User: What is the target, and where is the site?

Advisor: It is a Complex 1 LYR protein domain-containing protein from Chloropicon, possibly just one domain. The site is mostly helical, mixing hydrophobic and charged side chains.

User: The target sequence is: MASSTQVGHLFRQYMRAAQKFPDVNVREFLKRRGREEFRKHANETDGTKLKKIITEGEKSIAMIERTSLVYGIYAPKHPSVLMK

The starting nanobody is: EVQLVESGGGLVQAGDSLRLSCTASGRFLIIWAMAWFRQAPGKEREFVSVIKMLNDRTDYADSVRGRFSISADSAKNTVYLQMNSLKPEDTAVYYCAVLRFPLPGPLRRESDFDHWGQGTQVTVSS

Computed backbone of the complex, before any changes:
């Protein structure tokens, strides 16, 4: 049965996943949107609704983790400023 | 699970305007981009317009640039398509699409989006 403790755990997992994103603008967007989305469910007590929140949140975490790895491969590396 | 509901389609005359809307709903929903595609009878689905939620950047197919305008209300997970100076060749089923995770690039291909609406019919008579 889903619970508010599981949602709190999920939020922390989400924030850890978002923090791994290398682009600062994308990272901060994901963190802000995550806080807003989890806040909407802060007082949710219906077990069926909680289960759906957890399921969809887990999918979002998996997508973020997969995408942050891919984005790191394709994103430009930091420019070197050492040659002056 | 994401549900997309398009509205605002209809029958109009050439030169008229229409405004489409699409609202995304779900229990846990973070949207990176929303887009409109369209499919005319006997043709493949084609890109119309996209908006990225991070910074409201927009892009348009050349065939609609200057006539159509995309906008979003991110608080409501809603995207709008203002369609001005409609032509008979704009007749199509218009589909809303969403992308729920960051993806670099122009986001113009069907494969760039992970959920689709059922479509709303727009018919422009001459």

Advisor: Every structure and binding outcome here is computed, not measured. Numbering is sequential along each chain, rather than following an antibody scheme, and all mutations are in the binder.

User: Binder Arg27 in CDR1 touches target His41, Lys49, Lys52 and Ile53; binder Leu54 in CDR2 touches target Asn25 and Phe29. Does R27I+L54V compromise binding?

Advisor: No, it is predicted to roughly match the start, which stays the running best. Repulsion from target Lys49 disappears, but so do backbone hydrogen bonds to His41 and Glu56, perhaps cancelling the benefit.

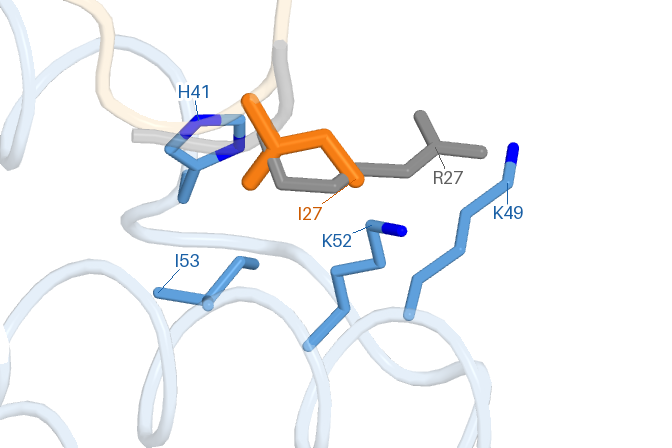
R27I, with the old side chain gray, the new orange, and target His41, Lys49, Lys52 and Ile53 blue. Here and below, any dashes link polar atoms that lie close in one sampled model; only those that persist from model to model count as bonds in the text.

User: Binder Phe28 nestles among target Tyr14, Glu37, Phe38, Glu56, Gly57 and Ser60; CDR3's Phe101 meets target Met63 and Thr67. Does F28L+L54G+F101I do anything to binding?

Advisor: Yes, it greatly weakens predicted binding. No reliable pose emerges; shrinking three contacting side chains may remove too much hydrophobic surface.

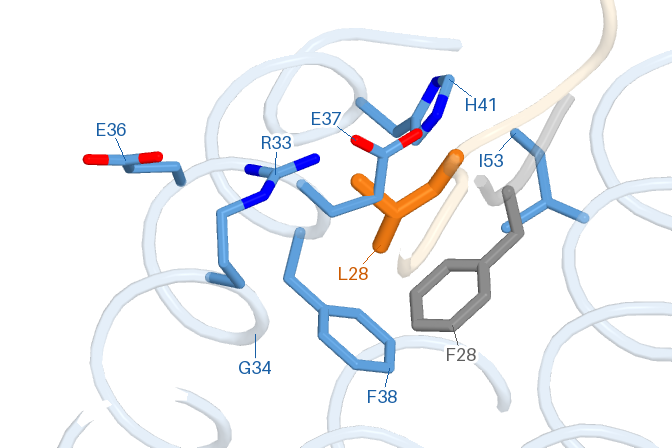
F28L overlaid on the earlier pose, near target Glu37, Phe38 and His41.

User: Binder Met53 rests on target Phe29. Suppose M53K+F101V were introduced. What would happen?

Advisor: Binding would be expected to weaken sharply. The pose is uncertain, but added charge and a smaller side chain could both spoil hydrophobic packing.

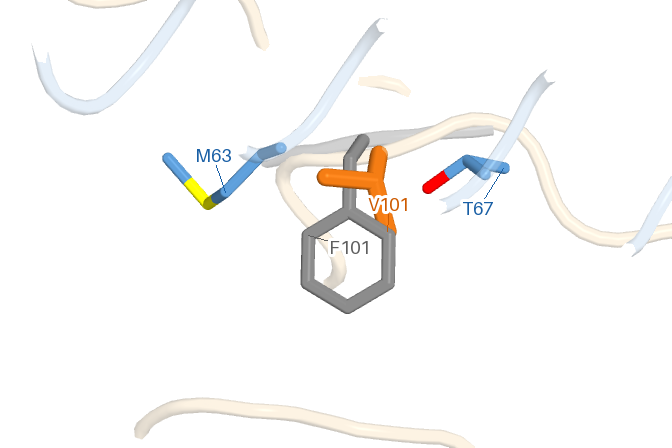
F101V beside target Met63 and Thr67.

User: Binder Pro104 touches target Tyr71. Does M53Q+F101Y+P104R compromise binding?

Advisor: No, it is a predicted improvement and becomes the running best. Binder Gln53 and Tyr101 keep their predecessors' partners, while Arg104 adds target Ala75. That reach may help, although no mutation is isolated and binder Arg100 loses its salt bridge to target Glu56.

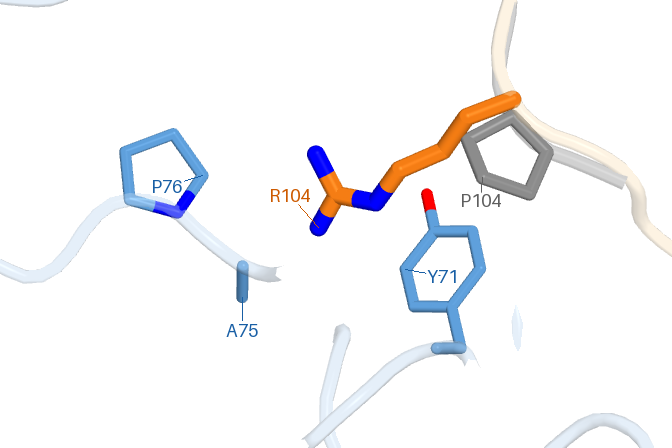
P104R beside target Tyr71, Ala75 and Pro76.

User: Binder Tyr101 now lies on target Met63 and Thr67. Does F28I+Y101W affect binding at all?

Advisor: Yes, modelled binding falls steeply. The pose shifts, and binder Ile28 gains target Ile53 but loses Tyr14 and Ser60. Isoleucine's early branching or tryptophan's bulk may fit poorly.

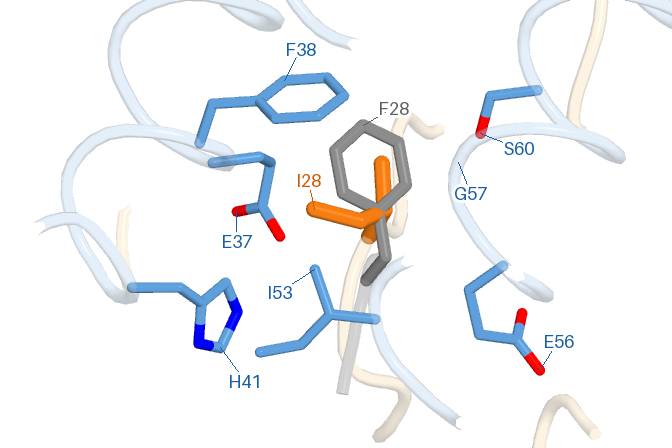
F28I among target Glu37, Phe38, Ile53 and Glu56.

User: Binder Ile30 contacts target Tyr14, Arg33 and Glu37. What would R27Q+I30N do?

Advisor: Predicted binding would be much weaker. Binder Gln27 retains only target Lys52, and binder Asn30 hydrogen-bonds to target Tyr14 and Ser60. Those bonds may not repay the lost packing.

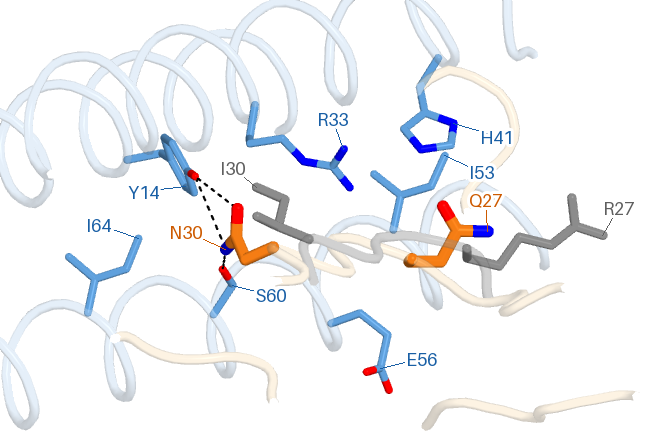
R27Q+I30N near target Tyr14, Arg33, His41 and Ser60.

User: Does I30R+Y101N, at the positions facing target Tyr14 and Met63, compromise binding?

Advisor: Yes, severely in the prediction, with no dependable pose. Both replacements are strongly polar, which probably disrupts hydrophobic contacts.

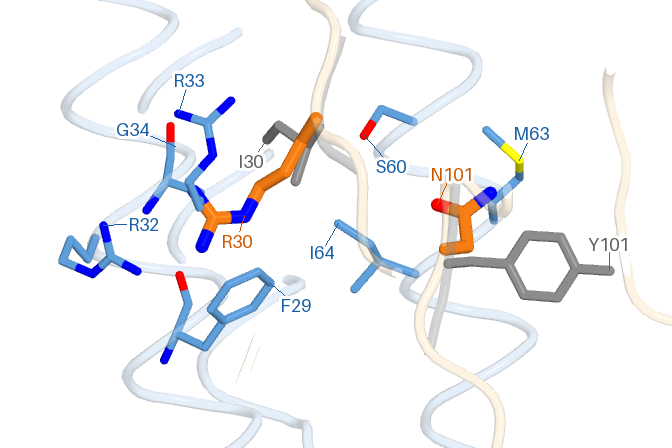
I30R+Y101N overlaid on the earlier pose, near target Phe29, Arg33 and Met63.

User: Binder Trp32 touches target Val26 and Phe29. Does W32F+L54V change anything?

Advisor: Yes, it strengthens predicted binding and becomes the running best. In a shifted pose, binder Phe32 meets target Phe29, Leu30 and Met63, while binder Val54 adds target Val26. The smaller ring may seat better; L54V also appears in the neutral first round, though never alone.

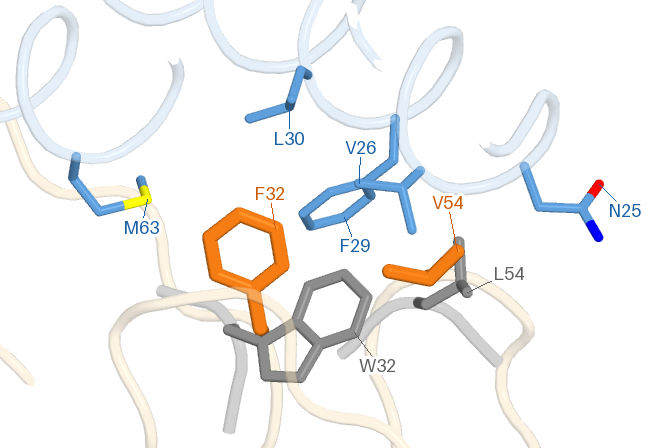
W32F+L54V beside target Val26, Phe29, Leu30 and Met63.

User: Binder Phe28 still touches target Phe38, and binder Gln53 target Phe29. Suppose F28L+Q53M were introduced?

Advisor: Binding would be expected to improve, making this the running best. Binder Leu28 contacts target Glu37, Phe38, His41, Ile53 and Glu56, and the restored methionine stays on Phe29. Framework Ser74 and Asn77 gain hydrogen bonds to target Arg33, which may contribute. The second round's loss therefore probably reflects F28L's accompanying mutations or background.

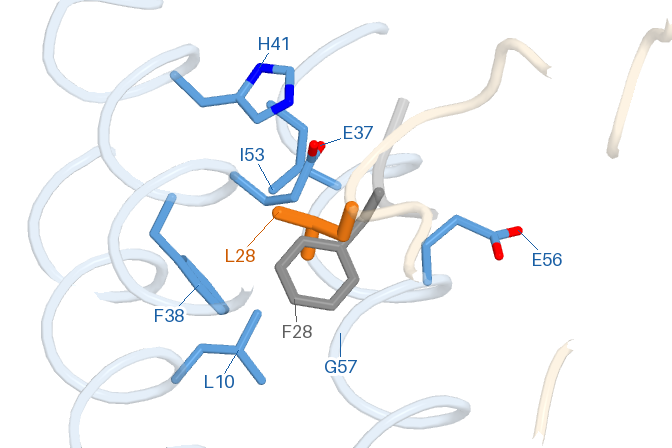
F28L among target Phe38, His41 and Ile53.

User: Binder Val54 now contacts target Asn25, Phe29 and Met83; binder Asn55 grazes target Leu82 and Met83. Does V54M+N55W compromise binding?

Advisor: Yes, the predicted loss is large. Binder Met54 trades target Met83 for Val26, and the tryptophan only brushes Asn25. The added bulk seems to find little useful packing.

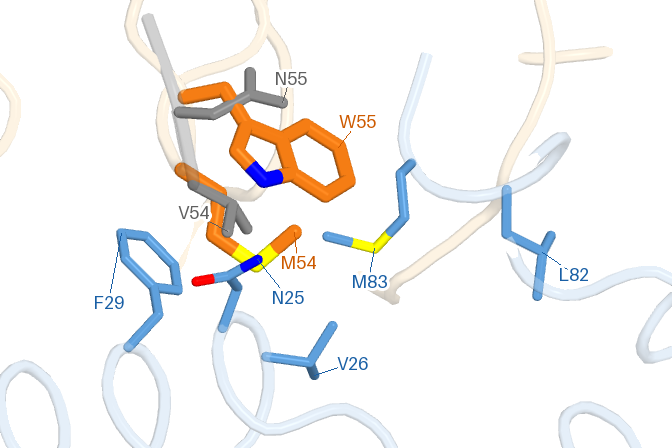
V54M+N55W near target Asn25, Phe29 and Met83.

User: Binder Ile30 now lies against target Tyr14, Phe29 and Arg33. Does L28R+I30Y do anything to binding?

Advisor: Yes, computed binding weakens greatly, leaving no trustworthy pose. Burying a charge or crowding in a ring could be responsible.

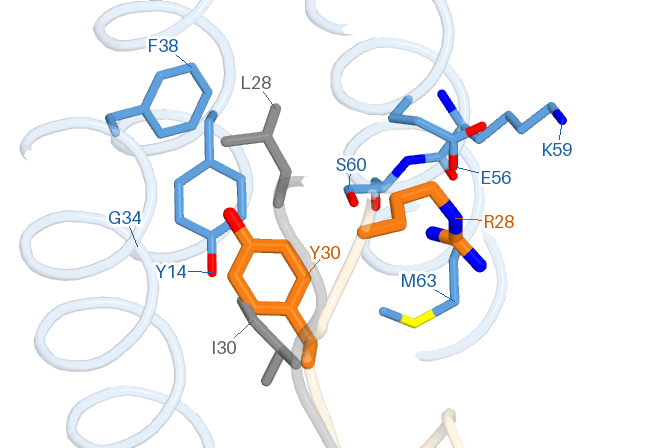
L28R+I30Y overlaid on the earlier pose, near target Tyr14, Phe38 and Glu56.

User: Binder Phe32 touches target Phe29, Leu30 and Met63; binder Pro102 touches target Phe21, Val26 and Thr67. What would follow from F32I+P102K?

Advisor: Binding is predicted to be far weaker. Both new side chains merely skim the target. New polar links from binder Arg100 and Tyr101 to target Glu56 apparently cannot replace that packing.

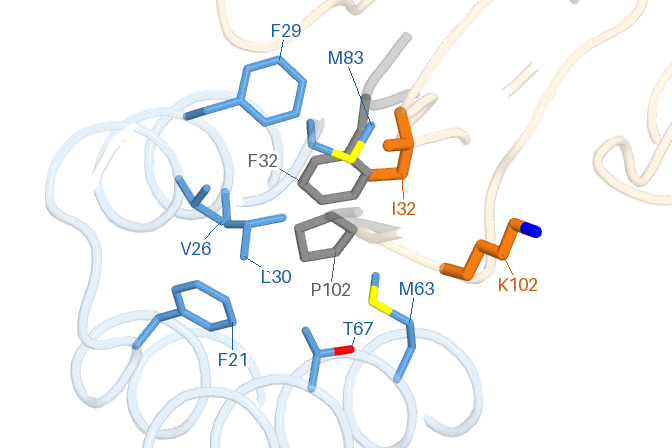
F32I+P102K near target Phe21, Val26, Phe29 and Met63.

User: Binder Ile31, next to Ile30, only grazes target Phe29. Does I30V+I31V compromise binding?

Advisor: Yes, it is predicted to weaken it. Binder Val30 loses target Tyr14, and binder Phe32 loses target Met63. Valine may be too short at position 30.

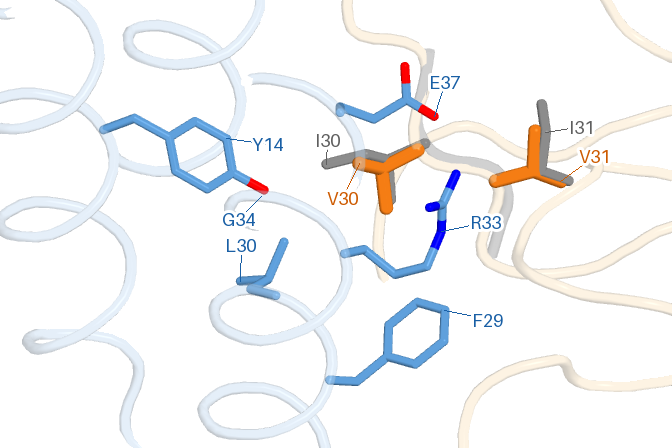
I30V+I31V near target Tyr14, Phe29 and Arg33.

User: Binder Leu29's backbone hydrogen-bonds to target Arg33, while binder Val54 rests on target Phe29. Does L29K+V54A affect binding?

Advisor: Yes, predicted binding drops sharply. The pose moves, putting binder Lys29 against target Tyr71, while the alanine scarcely reaches Met83. Either mutation could unsettle the earlier arrangement.

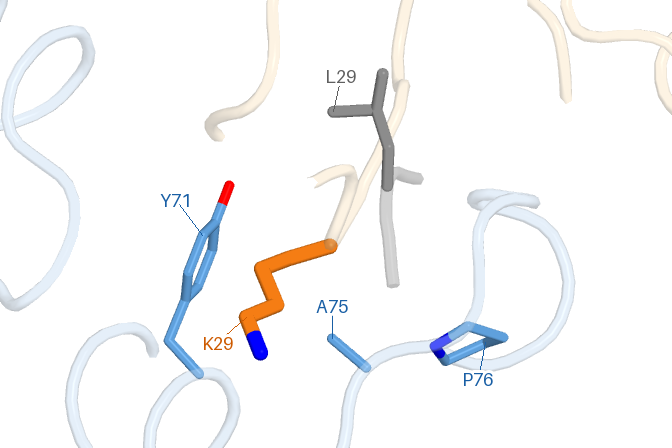
L29K near target Tyr71, Ala75 and Pro76, with the old binder overlaid on the new pose.

User: Binder Leu103 has no consistent partner. Suppose L29Y+L103Y were introduced?

Advisor: Modelled binding would weaken greatly. Yet binder Tyr29 keeps the backbone bond and adds target Glu56, and binder Tyr103 reaches target Pro76 and Lys77. These contacts do not explain the loss.

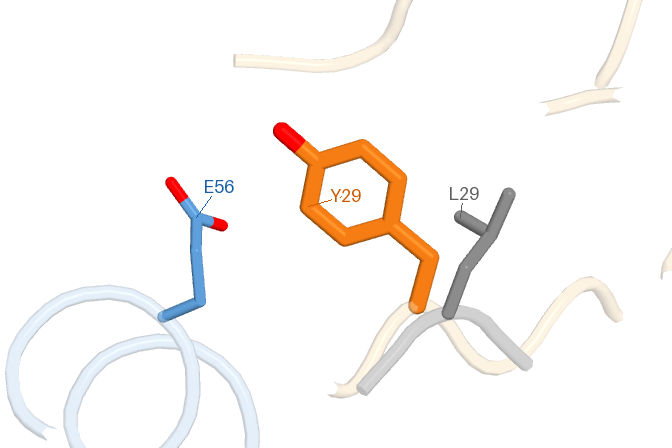
L29Y beside target Glu56.

User: L28F+Y101F restores the starting residues facing target Phe38 and Met63. Does it compromise binding?

Advisor: Yes, predicted binding is weaker. Binder Phe28 recovers its original contacts, but Phe101 loses target Thr67. Leucine, tyrosine or both apparently suit this background better.

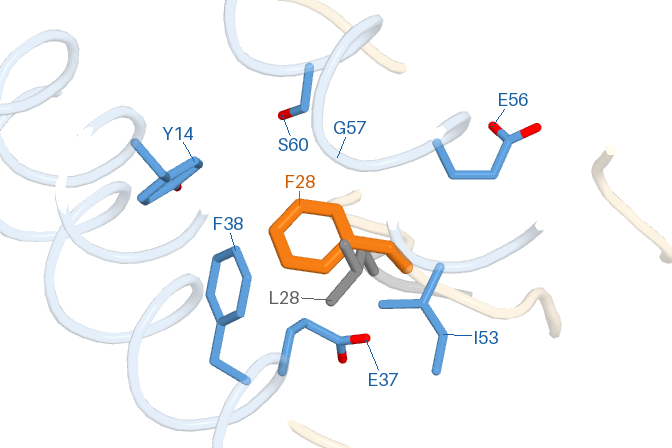
L28F among target Tyr14, Phe38 and Ser60.

User: Binder Leu28 sits against target Phe38, and binder Arg100 now just brushes target Met63. Does L28I+R100Y change binding?

Advisor: Yes, it is expected to weaken greatly, with no reliable pose. Both rounds containing binder Ile28 fare badly, suggesting a shape mismatch, though neither isolates it.

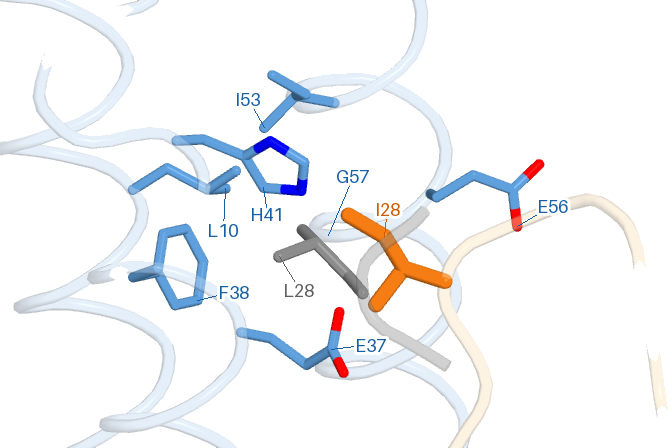
L28I near target Phe38, His41 and Ile53.

User: What would L28Y+V54T do to the contacts around target Phe38 and Phe29, and to binding?

Advisor: Computed binding would be much weaker. Binder Tyr28 gains a backbone hydrogen bond with target Ser60, but the pose shifts and binder Ile30 and Asn77 lose target Arg33. A larger ring or threonine's polarity may disturb the fit.

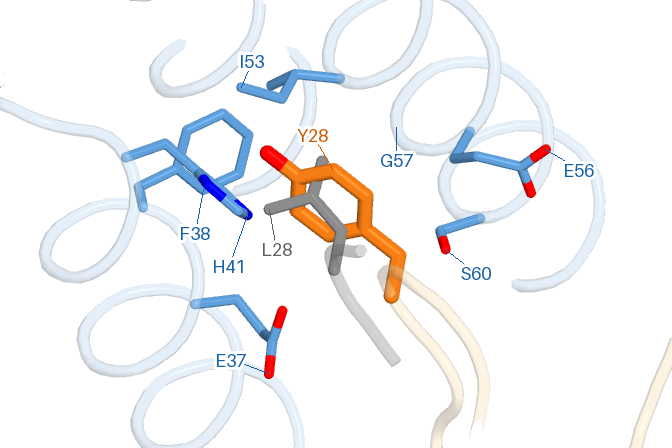
L28Y among target Phe38, His41 and Ser60.

User: Binder Ile30 reaches target Tyr14, while binder Gly105 lacks a stable contact. Does I30V+G105S compromise binding?

Advisor: Yes, modelled binding declines. Binder Ser105 hardly meets target Leu82, and binder Val30 again loses target Tyr14, supporting the inference that isoleucine's length matters.

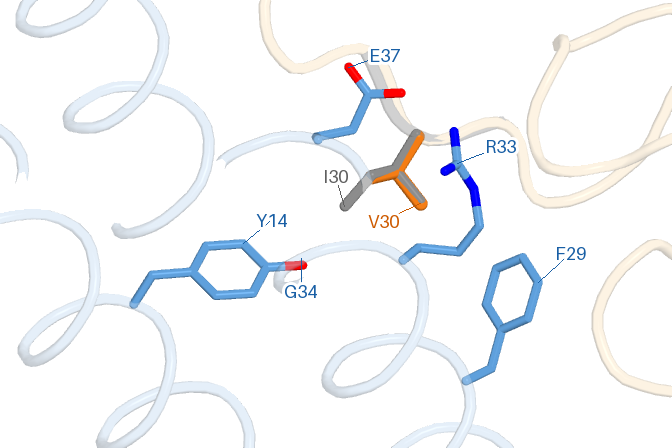
I30V beside target Tyr14, Phe29 and Arg33.

User: Which design is best overall?

Advisor: The one carrying F28L+W32F+L54V+F101Y+P104R, predicted to bind far better than the start, with a confidently modelled interface.

Its sequence is: EVQLVESGGGLVQAGDSLRLSCTASGRLLIIFAMAWFRQAPGKEREFVSVIKMVNDRTDYADSVRGRFSISADSAKNTVYLQMNSLKPEDTAVYYCAVLRYPLRGPLRRESDFDHWGQGTQVTVSS

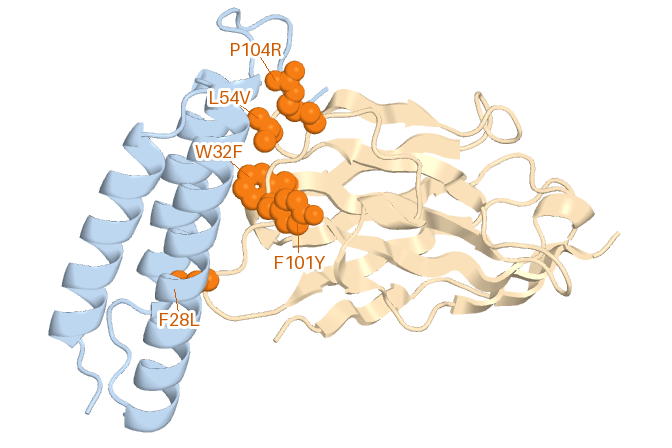
The final complex, with the target pale blue, the binder pale orange and side chains differing from the start as orange spheres.

User: What does this target want from a binder?

Advisor: The predictions favor closely fitted hydrophobic side chains, though individual preferences are inferred from combined mutations. In CDR1, that means Leu28 against target Phe38 and Ile53, binder Ile30 reaching target Tyr14, and binder Phe32 against target Phe29, Leu30 and Met63. In CDR2, Met53 and compact Val54 cover target Phe29.

In CDR3, they favor aromatic Tyr101 on target Met63 and Thr67, binder Pro102 on target Phe21 and Val26, and the binder's long Arg104 lying on target Tyr71 and hydrogen-bonding to Tyr74's backbone. Binder Leu29, Ser74 and Asn77 add hydrogen bonds to target Arg33.

They disfavor variants that put charge into the hydrophobic contacts at binder positions 28, 30, 53 or 102, shorten Ile30, remove the rings at 32 or 101, or enlarge 54 and 55 together. Extra hydrogen bonds seem a poor trade for lost packing.